# Fitting an antibody to ribosomal protein bL17

An arginine on a protein surface wants water or a polar partner, while an isoleucine or methionine is better off buried. The site considered here, on the bacterial large ribosomal subunit protein bL17, puts both kinds side by side across its strands, with helices and loops alongside. A binder has to cover the oily side chains without stranding the charged ones.

The target sequence: MSDLRKLGRRTDHRNAMLRNLVQSLLENGRIITSVTRAKEAQKLAEKMITLAKRGDLHARRQALAYIYNNDVVEKLFDEYGPQYKERNGGYTRVLKMGPRRGDATEMAILELV

The starting antibody Fv: VH: QVQLQESGPGLVKPSETLSLTCTVSGFSMRFQALHWVRQAPGKGLEWLGVIVVTKGPEYNTPFTSRLTISVDTSKNQFSLKLSSVTAADTAVYYCARDTHTYLAHWGQGTLVTVSS VL: EIVLTQSPDFQSVTPKEKVTITCRASQSVDNKLHWYQQKPDQSPKLLIKHASTRASGIPSRFSGSGSGTDFTLTINSLEAEDAATYYCQQIRLLVTTFGQGTKLEIK

This is the structural model for those sequences.
């Protein structure tokens, strides 16, 4: 969690975007975004799943501090924690989709395994 | 909570453009995939295409020359235009939301008949 | 393109019997194979997601199994209300395909 902090206004905007991406991934199981954002959100989402596997009160409080929607936190701990209990990392994957039209940004699918 | 609803004309003349709109609620369209699927009377499900707000549309190969899918996030809508229709385009048209490779939420469907 | 082939195309079945429907993918889809039920004049309804997980509200008589290329939908004790057409479906990189459908009727 401490490595989620960045310096400056760009860091604050980036952190807010990453929190939204992580929440959307955990809520829906898949998101489509740029490769760069997918890889960053992947790291944070896997940290959230690791907290859910631990399952204690401290882990739940950490997740509640990061994820805006409490229903998503409940899903994280009640569904994903048990689902990934026997798995050590690799809870997500990034699938590259090539550039989008317009600005040629490399796009990717980030999804739960 | 999540809802999708198709709307548009039920009758379209041959050679004209079929135009439908799907209005969505209960979820954010951003980062998600939204599909059009149709079903001719007595036939199976046929995928037409998908749109992702952050990427753009993808079309099933037979439809690439006639199909346009677009999105208007300010209205919570995505749309289908199919040009140069024939009787073979008579079908029930569904919009559907893709969450993790499955289509959990479907509209009720709207029948479009292509007839003179 | 991934082709999904269902078997059988049609089956007439007696209530309370076990029914098995198969879906074969032309290449591996891992566990990303899903099953839908469609009754006349209705939208398709999700039954099984990710090969084996029942969707919310789906009776326990429905189960799914398989991974890779070979998948099975099982109805362990058929009810009259289960008369419908069943489809398998997959999405790979947003490209979607459906099986041709399996129609179940009650004897």

None of these antibodies was made or assayed, so every structure and binding effect is a prediction. Binder residues carry the label HC (heavy chain) or LC (light chain), and numbering runs sequentially along each chain instead of following an antibody scheme. Each trial made one swap in the running best and was compared with it.

## 1. Aspartate in place of LC Ile91

With aspartate in place of LC Ile91, predicted affinity was much higher. The isoleucine, in CDR-L3, had only grazed target Arg30, whereas aspartate formed a salt bridge with it. Elsewhere, HC Thr101 settled against the same arginine, HC Lys55 met target Arg100, and the HC Asp98 backbone hydrogen-bonded to target Asn28. Giving the arginine a second acidic partner, alongside HC Asp98, probably steadied the wider interface. This became the running best.

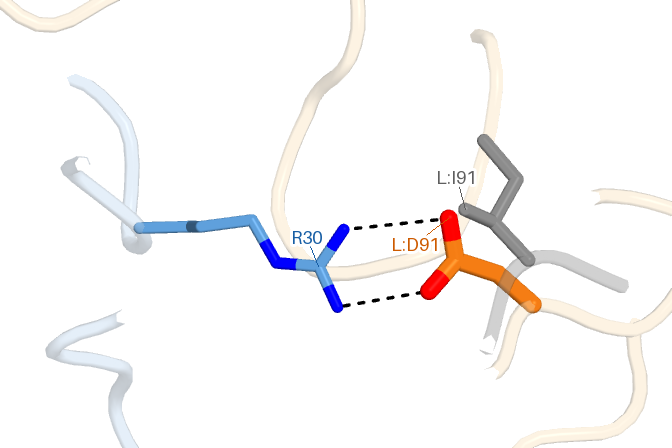
Aspartate in place of LC Ile91 beside target Arg30, with the old side chain in gray, the new one in orange and the target in blue. In every panel, a dashed line is a polar contact in that particular model; a bond that most other predictions lack is treated as absent in the text.

## 2. Lysine in place of LC Leu94

Lysine in place of LC Leu94 was expected to hurt badly. This CDR-L3 leucine lay against target Arg30, Ile32, Met97 and Ile109, a largely hydrophobic patch on the strands. The variant could not be placed reliably, so its contacts are unknown, but a positive charge among oily groups and beside an arginine would plausibly be costly. Leucine stayed.

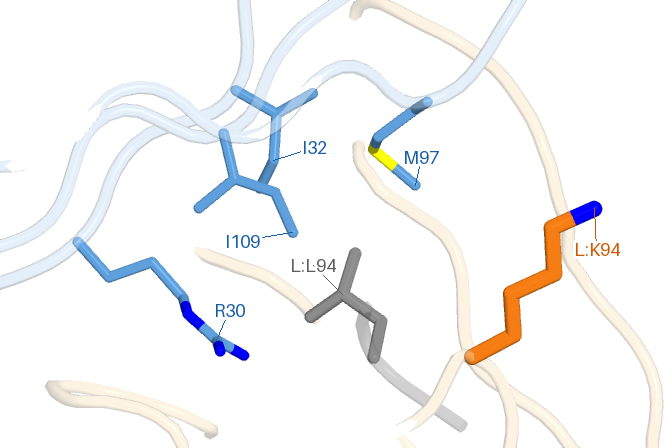
Lysine in place of LC Leu94, laid onto the earlier pose, with target Arg30, Ile32, Met97 and Ile109.

## 3. Valine in place of HC Ala33

The variant with valine in place of HC Ala33 was predicted to bind far more weakly. The CDR-H1 alanine just brushed target Ile32, and with valine no dependable binding arrangement emerged. A branched side chain may have crowded either the target or the antibody's own loops. The swap was dropped.

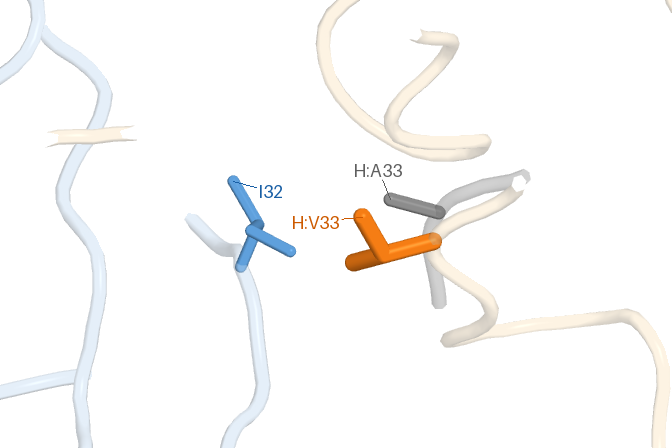
Valine in place of HC Ala33, overlaid on the earlier pose near target Ile32.

## 4. Tyrosine in place of HC Phe31

Tyrosine in place of HC Phe31 left predicted affinity about the same. The CDR-H1 phenylalanine rested on target Met17, Asn20 and Leu21 in a helix and Ile31 in a strand, and made a backbone-to-backbone hydrogen bond with target Ile32. Tyrosine lost the first two contacts but kept the rest, which apparently sufficed. The running best kept phenylalanine.

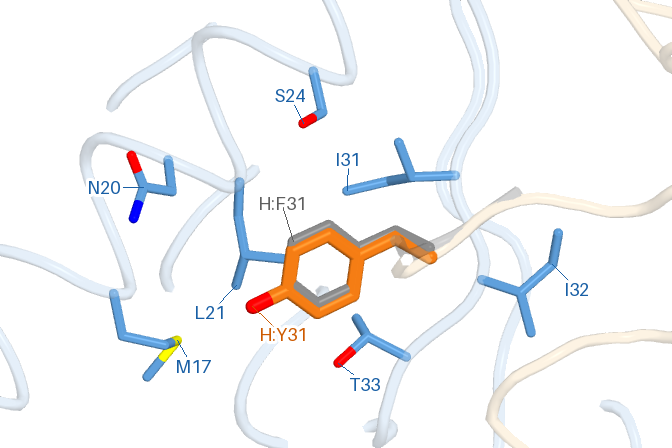
Tyrosine in place of HC Phe31, among target residues including Met17, Asn20, Leu21, Ile31 and Ile32.

## 5. Asparagine in place of HC Thr54

Asparagine in place of HC Thr54 was expected to help. The CDR-H2 threonine had hydrogen-bonded to the backbone of target Ile32 and, through its own backbone, to target Arg100. Asparagine kept only the second bond. The contacts do not explain the gain, though they suggest that the first bond was dispensable. Asparagine was carried forward.

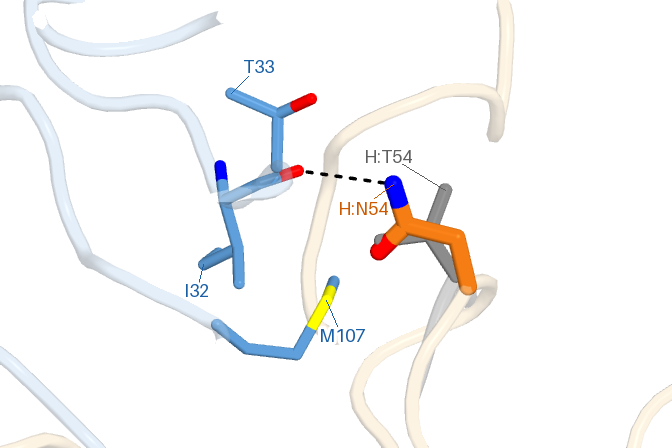
Asparagine in place of HC Thr54, with target Ile32, Thr33 and Met107.

## 6. Tyrosine in place of HC Phe31

On the updated running best, tyrosine in place of HC Phe31 again made no real difference to predicted binding. It preserved phenylalanine's contacts with target Asn20, Leu21 and Ile31 and the backbone bond to Ile32, while both the ring and neighboring HC Arg30 lost touch with target Met17. That methionine seemed to matter little. The swap was not kept.

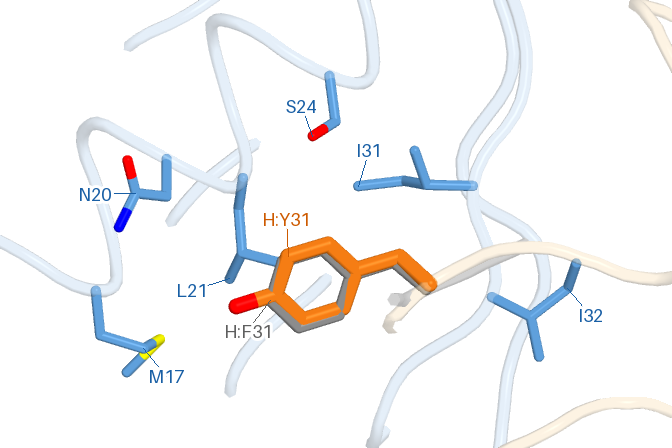
Tyrosine in place of HC Phe31, with target Met17, Asn20, Leu21, Ser24, Ile31 and Ile32.

## 7. Lysine in place of HC Gln32

With lysine in place of HC Gln32, the antibody was predicted to bind far worse. The CDR-H1 glutamine made only glancing contact with target Asn28 and Ile32, yet the lysine variant yielded no trustworthy pose. Perhaps a longer, positively charged side chain fitted poorly beside this arginine-rich surface. Glutamine remained.

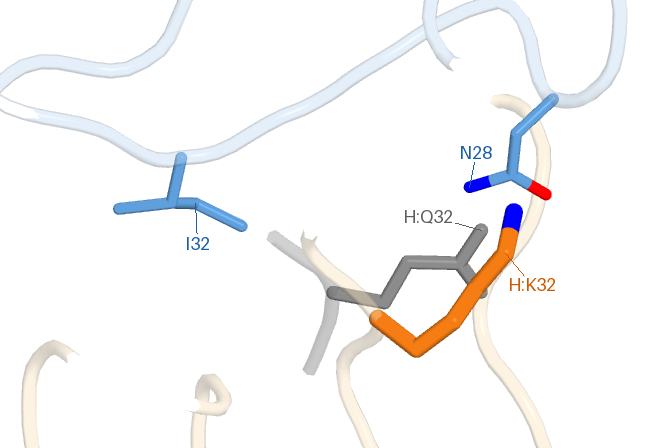
Lysine in place of HC Gln32, superimposed on the earlier pose with target Asn28 and Ile32.

## 8. Threonine in place of LC Asp91

Threonine in place of LC Asp91 sharply lowered predicted affinity. The swap removed the charge behind the salt bridge to target Arg30, and the variant's position on the target became uncertain. Since hydrophobic isoleucine and polar threonine both fell well short of aspartate, negative charge was probably what this position needed. Aspartate was retained.

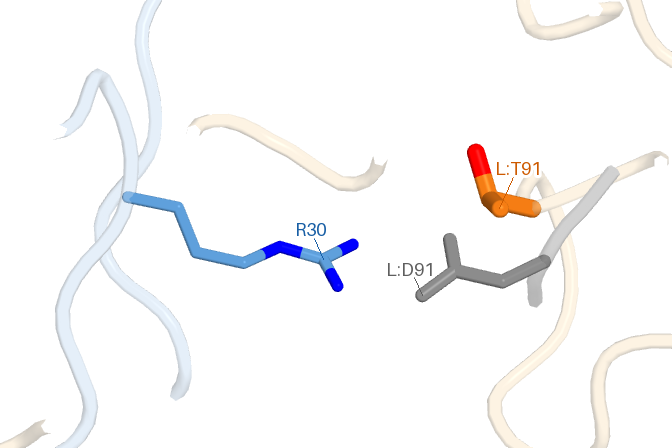
Threonine in place of LC Asp91, laid onto the earlier pose beside target Arg30.

## 9. Leucine in place of HC Asn54

The design with leucine in place of HC Asn54 was predicted to bind more tightly. Leucine kept the backbone hydrogen bond to target Arg100 and added packing against target Thr33, while HC Arg97 gained a salt bridge with target Glu27. Leucine is close to asparagine in size but sheds water more easily, so nonpolar packing may have suited this spot better than either polar residue tried. This became the running best.

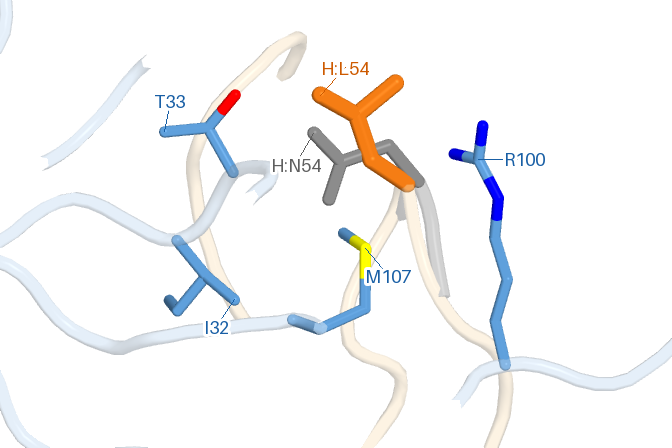
Leucine in place of HC Asn54, with target Ile32, Thr33, Arg100 and Met107.

## 10. Alanine in place of HC Val52

Alanine in place of HC Val52 raised predicted affinity. Both side chains sat against target Ile32 from CDR-H2, so the contacts offer no clear reason. One possibility is that the smaller residue let the loop settle with less strain. Alanine joined the running best.

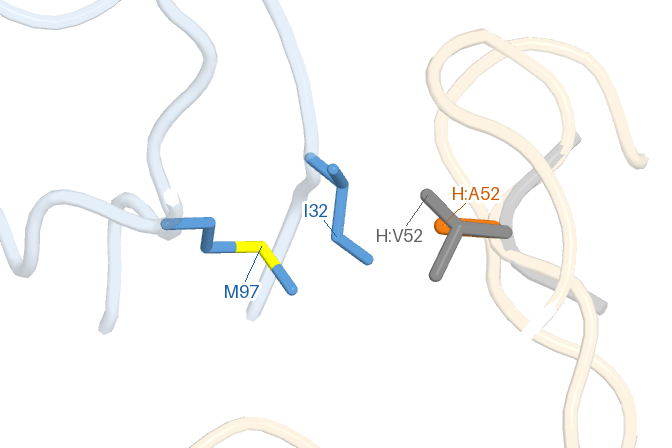
Alanine in place of HC Val52, near target Ile32 and Met97.

## 11. Glycine in place of HC Ala33

Glycine in place of HC Ala33 was expected to hurt. Like alanine, it hardly reached target Ile32. HC His100 gained a backbone-to-backbone hydrogen bond with target Asn28, and HC Arg30 lost contact with target Met17. Removing the methyl group may have loosened the loop or left a small cavity. Alanine, intermediate in size between glycine and valine, stayed.

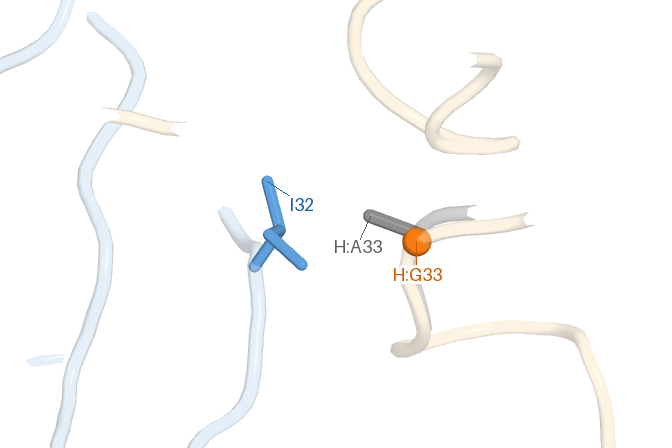
Glycine in place of HC Ala33, next to target Ile32.

## 12. Tyrosine in place of LC Leu94

With tyrosine in place of LC Leu94, predicted affinity was lower. In the running best, leucine touched target Arg30, Ile32 and Met97. Tyrosine kept those and reached target Ile109, while HC Lys55 picked up target Ile32. The added contacts do not account for the decline, but the rigid ring or its hydroxyl may have matched the patch less well. Leucine was kept.

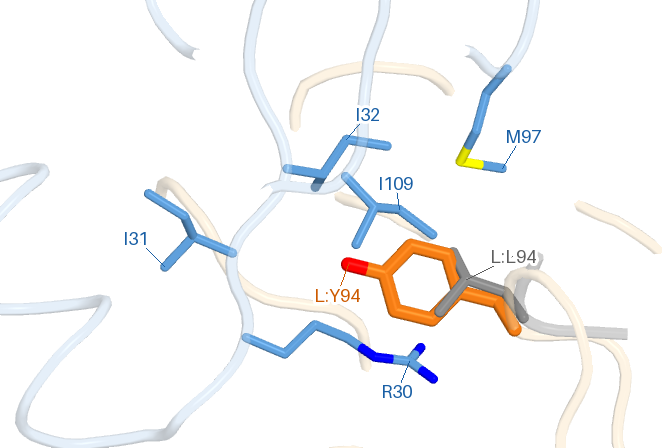
Tyrosine in place of LC Leu94, with target Arg30, Ile31, Ile32, Met97 and Ile109.

## 13. Tyrosine in place of HC Phe31

Tyrosine in place of HC Phe31, now alongside HC Ala52 and HC Leu54, was predicted to bind about as well as the running best. As in trial 6, the ring and HC Arg30 both let go of target Met17, while position 31 held its other contacts. The extra hydroxyl appeared tolerated but unhelpful, and phenylalanine stayed.

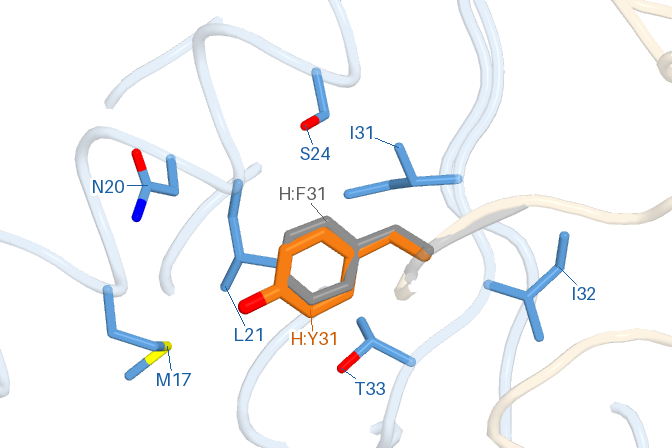
Tyrosine in place of HC Phe31, facing target residues including Met17, Asn20, Leu21, Ile31 and Ile32.

## 14. Aspartate in place of LC Lys32

Aspartate in place of LC Lys32 gave a design predicted to bind much more weakly. The CDR-L1 lysine sat near the like charges of target Arg30 and Arg93, but formed a salt bridge with target Glu111. Aspartate bridged to Arg93 instead, and HC Gln32, HC Asp98 and HC Thr99 all lost hydrogen bonds to target Asn28. The original pairing may have helped align both chains, outweighing the nearby repulsion. Lysine remained.

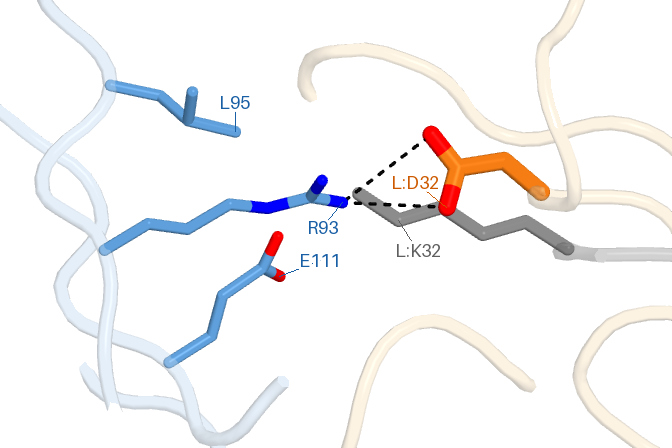
Aspartate in place of LC Lys32, with target Arg93, Leu95 and Glu111.

## 15. Isoleucine in place of HC Gln32

Isoleucine in place of HC Gln32 left predicted binding essentially unchanged. By now the glutamine both touched target Asn28 and hydrogen-bonded to it. Isoleucine kept only the packing, and HC Thr99 stopped packing against that asparagine. The glutamine's bond therefore seemed optional, suggesting that lysine's trouble here came from its charge or length. The running best stood.

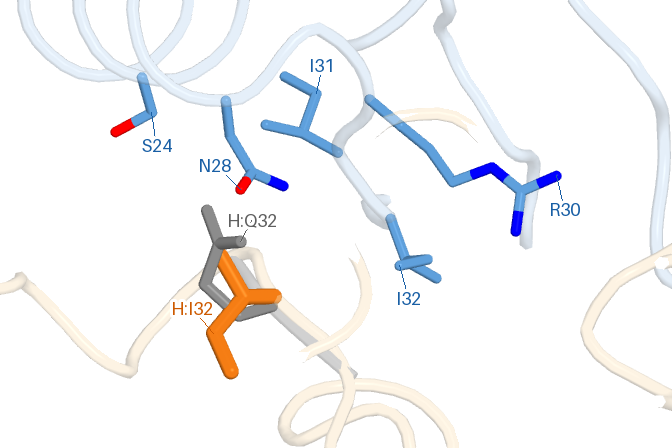
Isoleucine in place of HC Gln32, with target Ser24, Asn28, Arg30, Ile31 and Ile32.

## The overall best design

The best design carried aspartate in place of LC Ile91, leucine in place of HC Thr54 and alanine in place of HC Val52. It was predicted to bind far better than the start, with a confidently modelled interface.

Its sequence: VH: QVQLQESGPGLVKPSETLSLTCTVSGFSMRFQALHWVRQAPGKGLEWLGVIAVLKGPEYNTPFTSRLTISVDTSKNQFSLKLSSVTAADTAVYYCARDTHTYLAHWGQGTLVTVSS VL: EIVLTQSPDFQSVTPKEKVTITCRASQSVDNKLHWYQQKPDQSPKLLIKHASTRASGIPSRFSGSGSGTDFTLTINSLEAEDAATYYCQQDRLLVTTFGQGTKLEIK

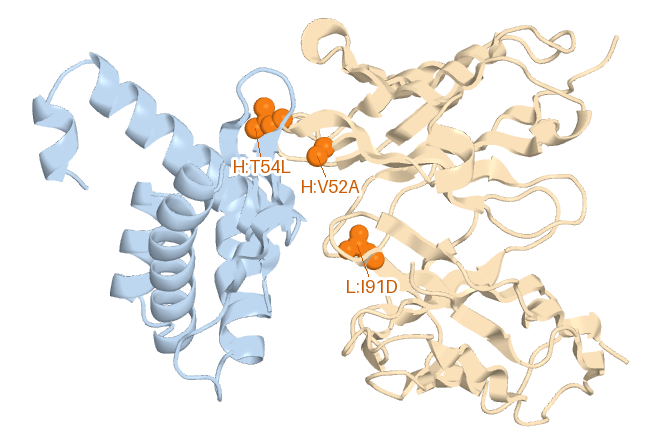
The whole final complex, with the target in pale blue, the binder in pale orange and the side chains that differ from the start as orange spheres.

## What bL17 wants from a binder

The predictions favor charges matched to individual partners: an acid at LC 91 for target Arg30, and lysine at LC 32 for target Glu111. On the target's strands they favor leucine at LC 94, over Ile32 and Met97, and at HC 54, against Thr33. Near target Ile32, small alanines are preferred at HC 33 and HC 52.

HC 31 accepts phenylalanine or tyrosine against target Leu21 and Ile31, and HC 32 accepts glutamine or isoleucine. CDR-H3, from HC Arg97 to HC Thr101, supplies modelled contacts with target Asn28, Gly29, Arg30 and Leu112, although no swap probed it.

The predictions weigh most heavily against an uncharged residue at LC 91, aspartate at LC 32, lysine at LC 94 or HC 32, and valine at HC 33. Glycine at HC 33 and tyrosine at LC 94 are also expected to hurt, though less severely.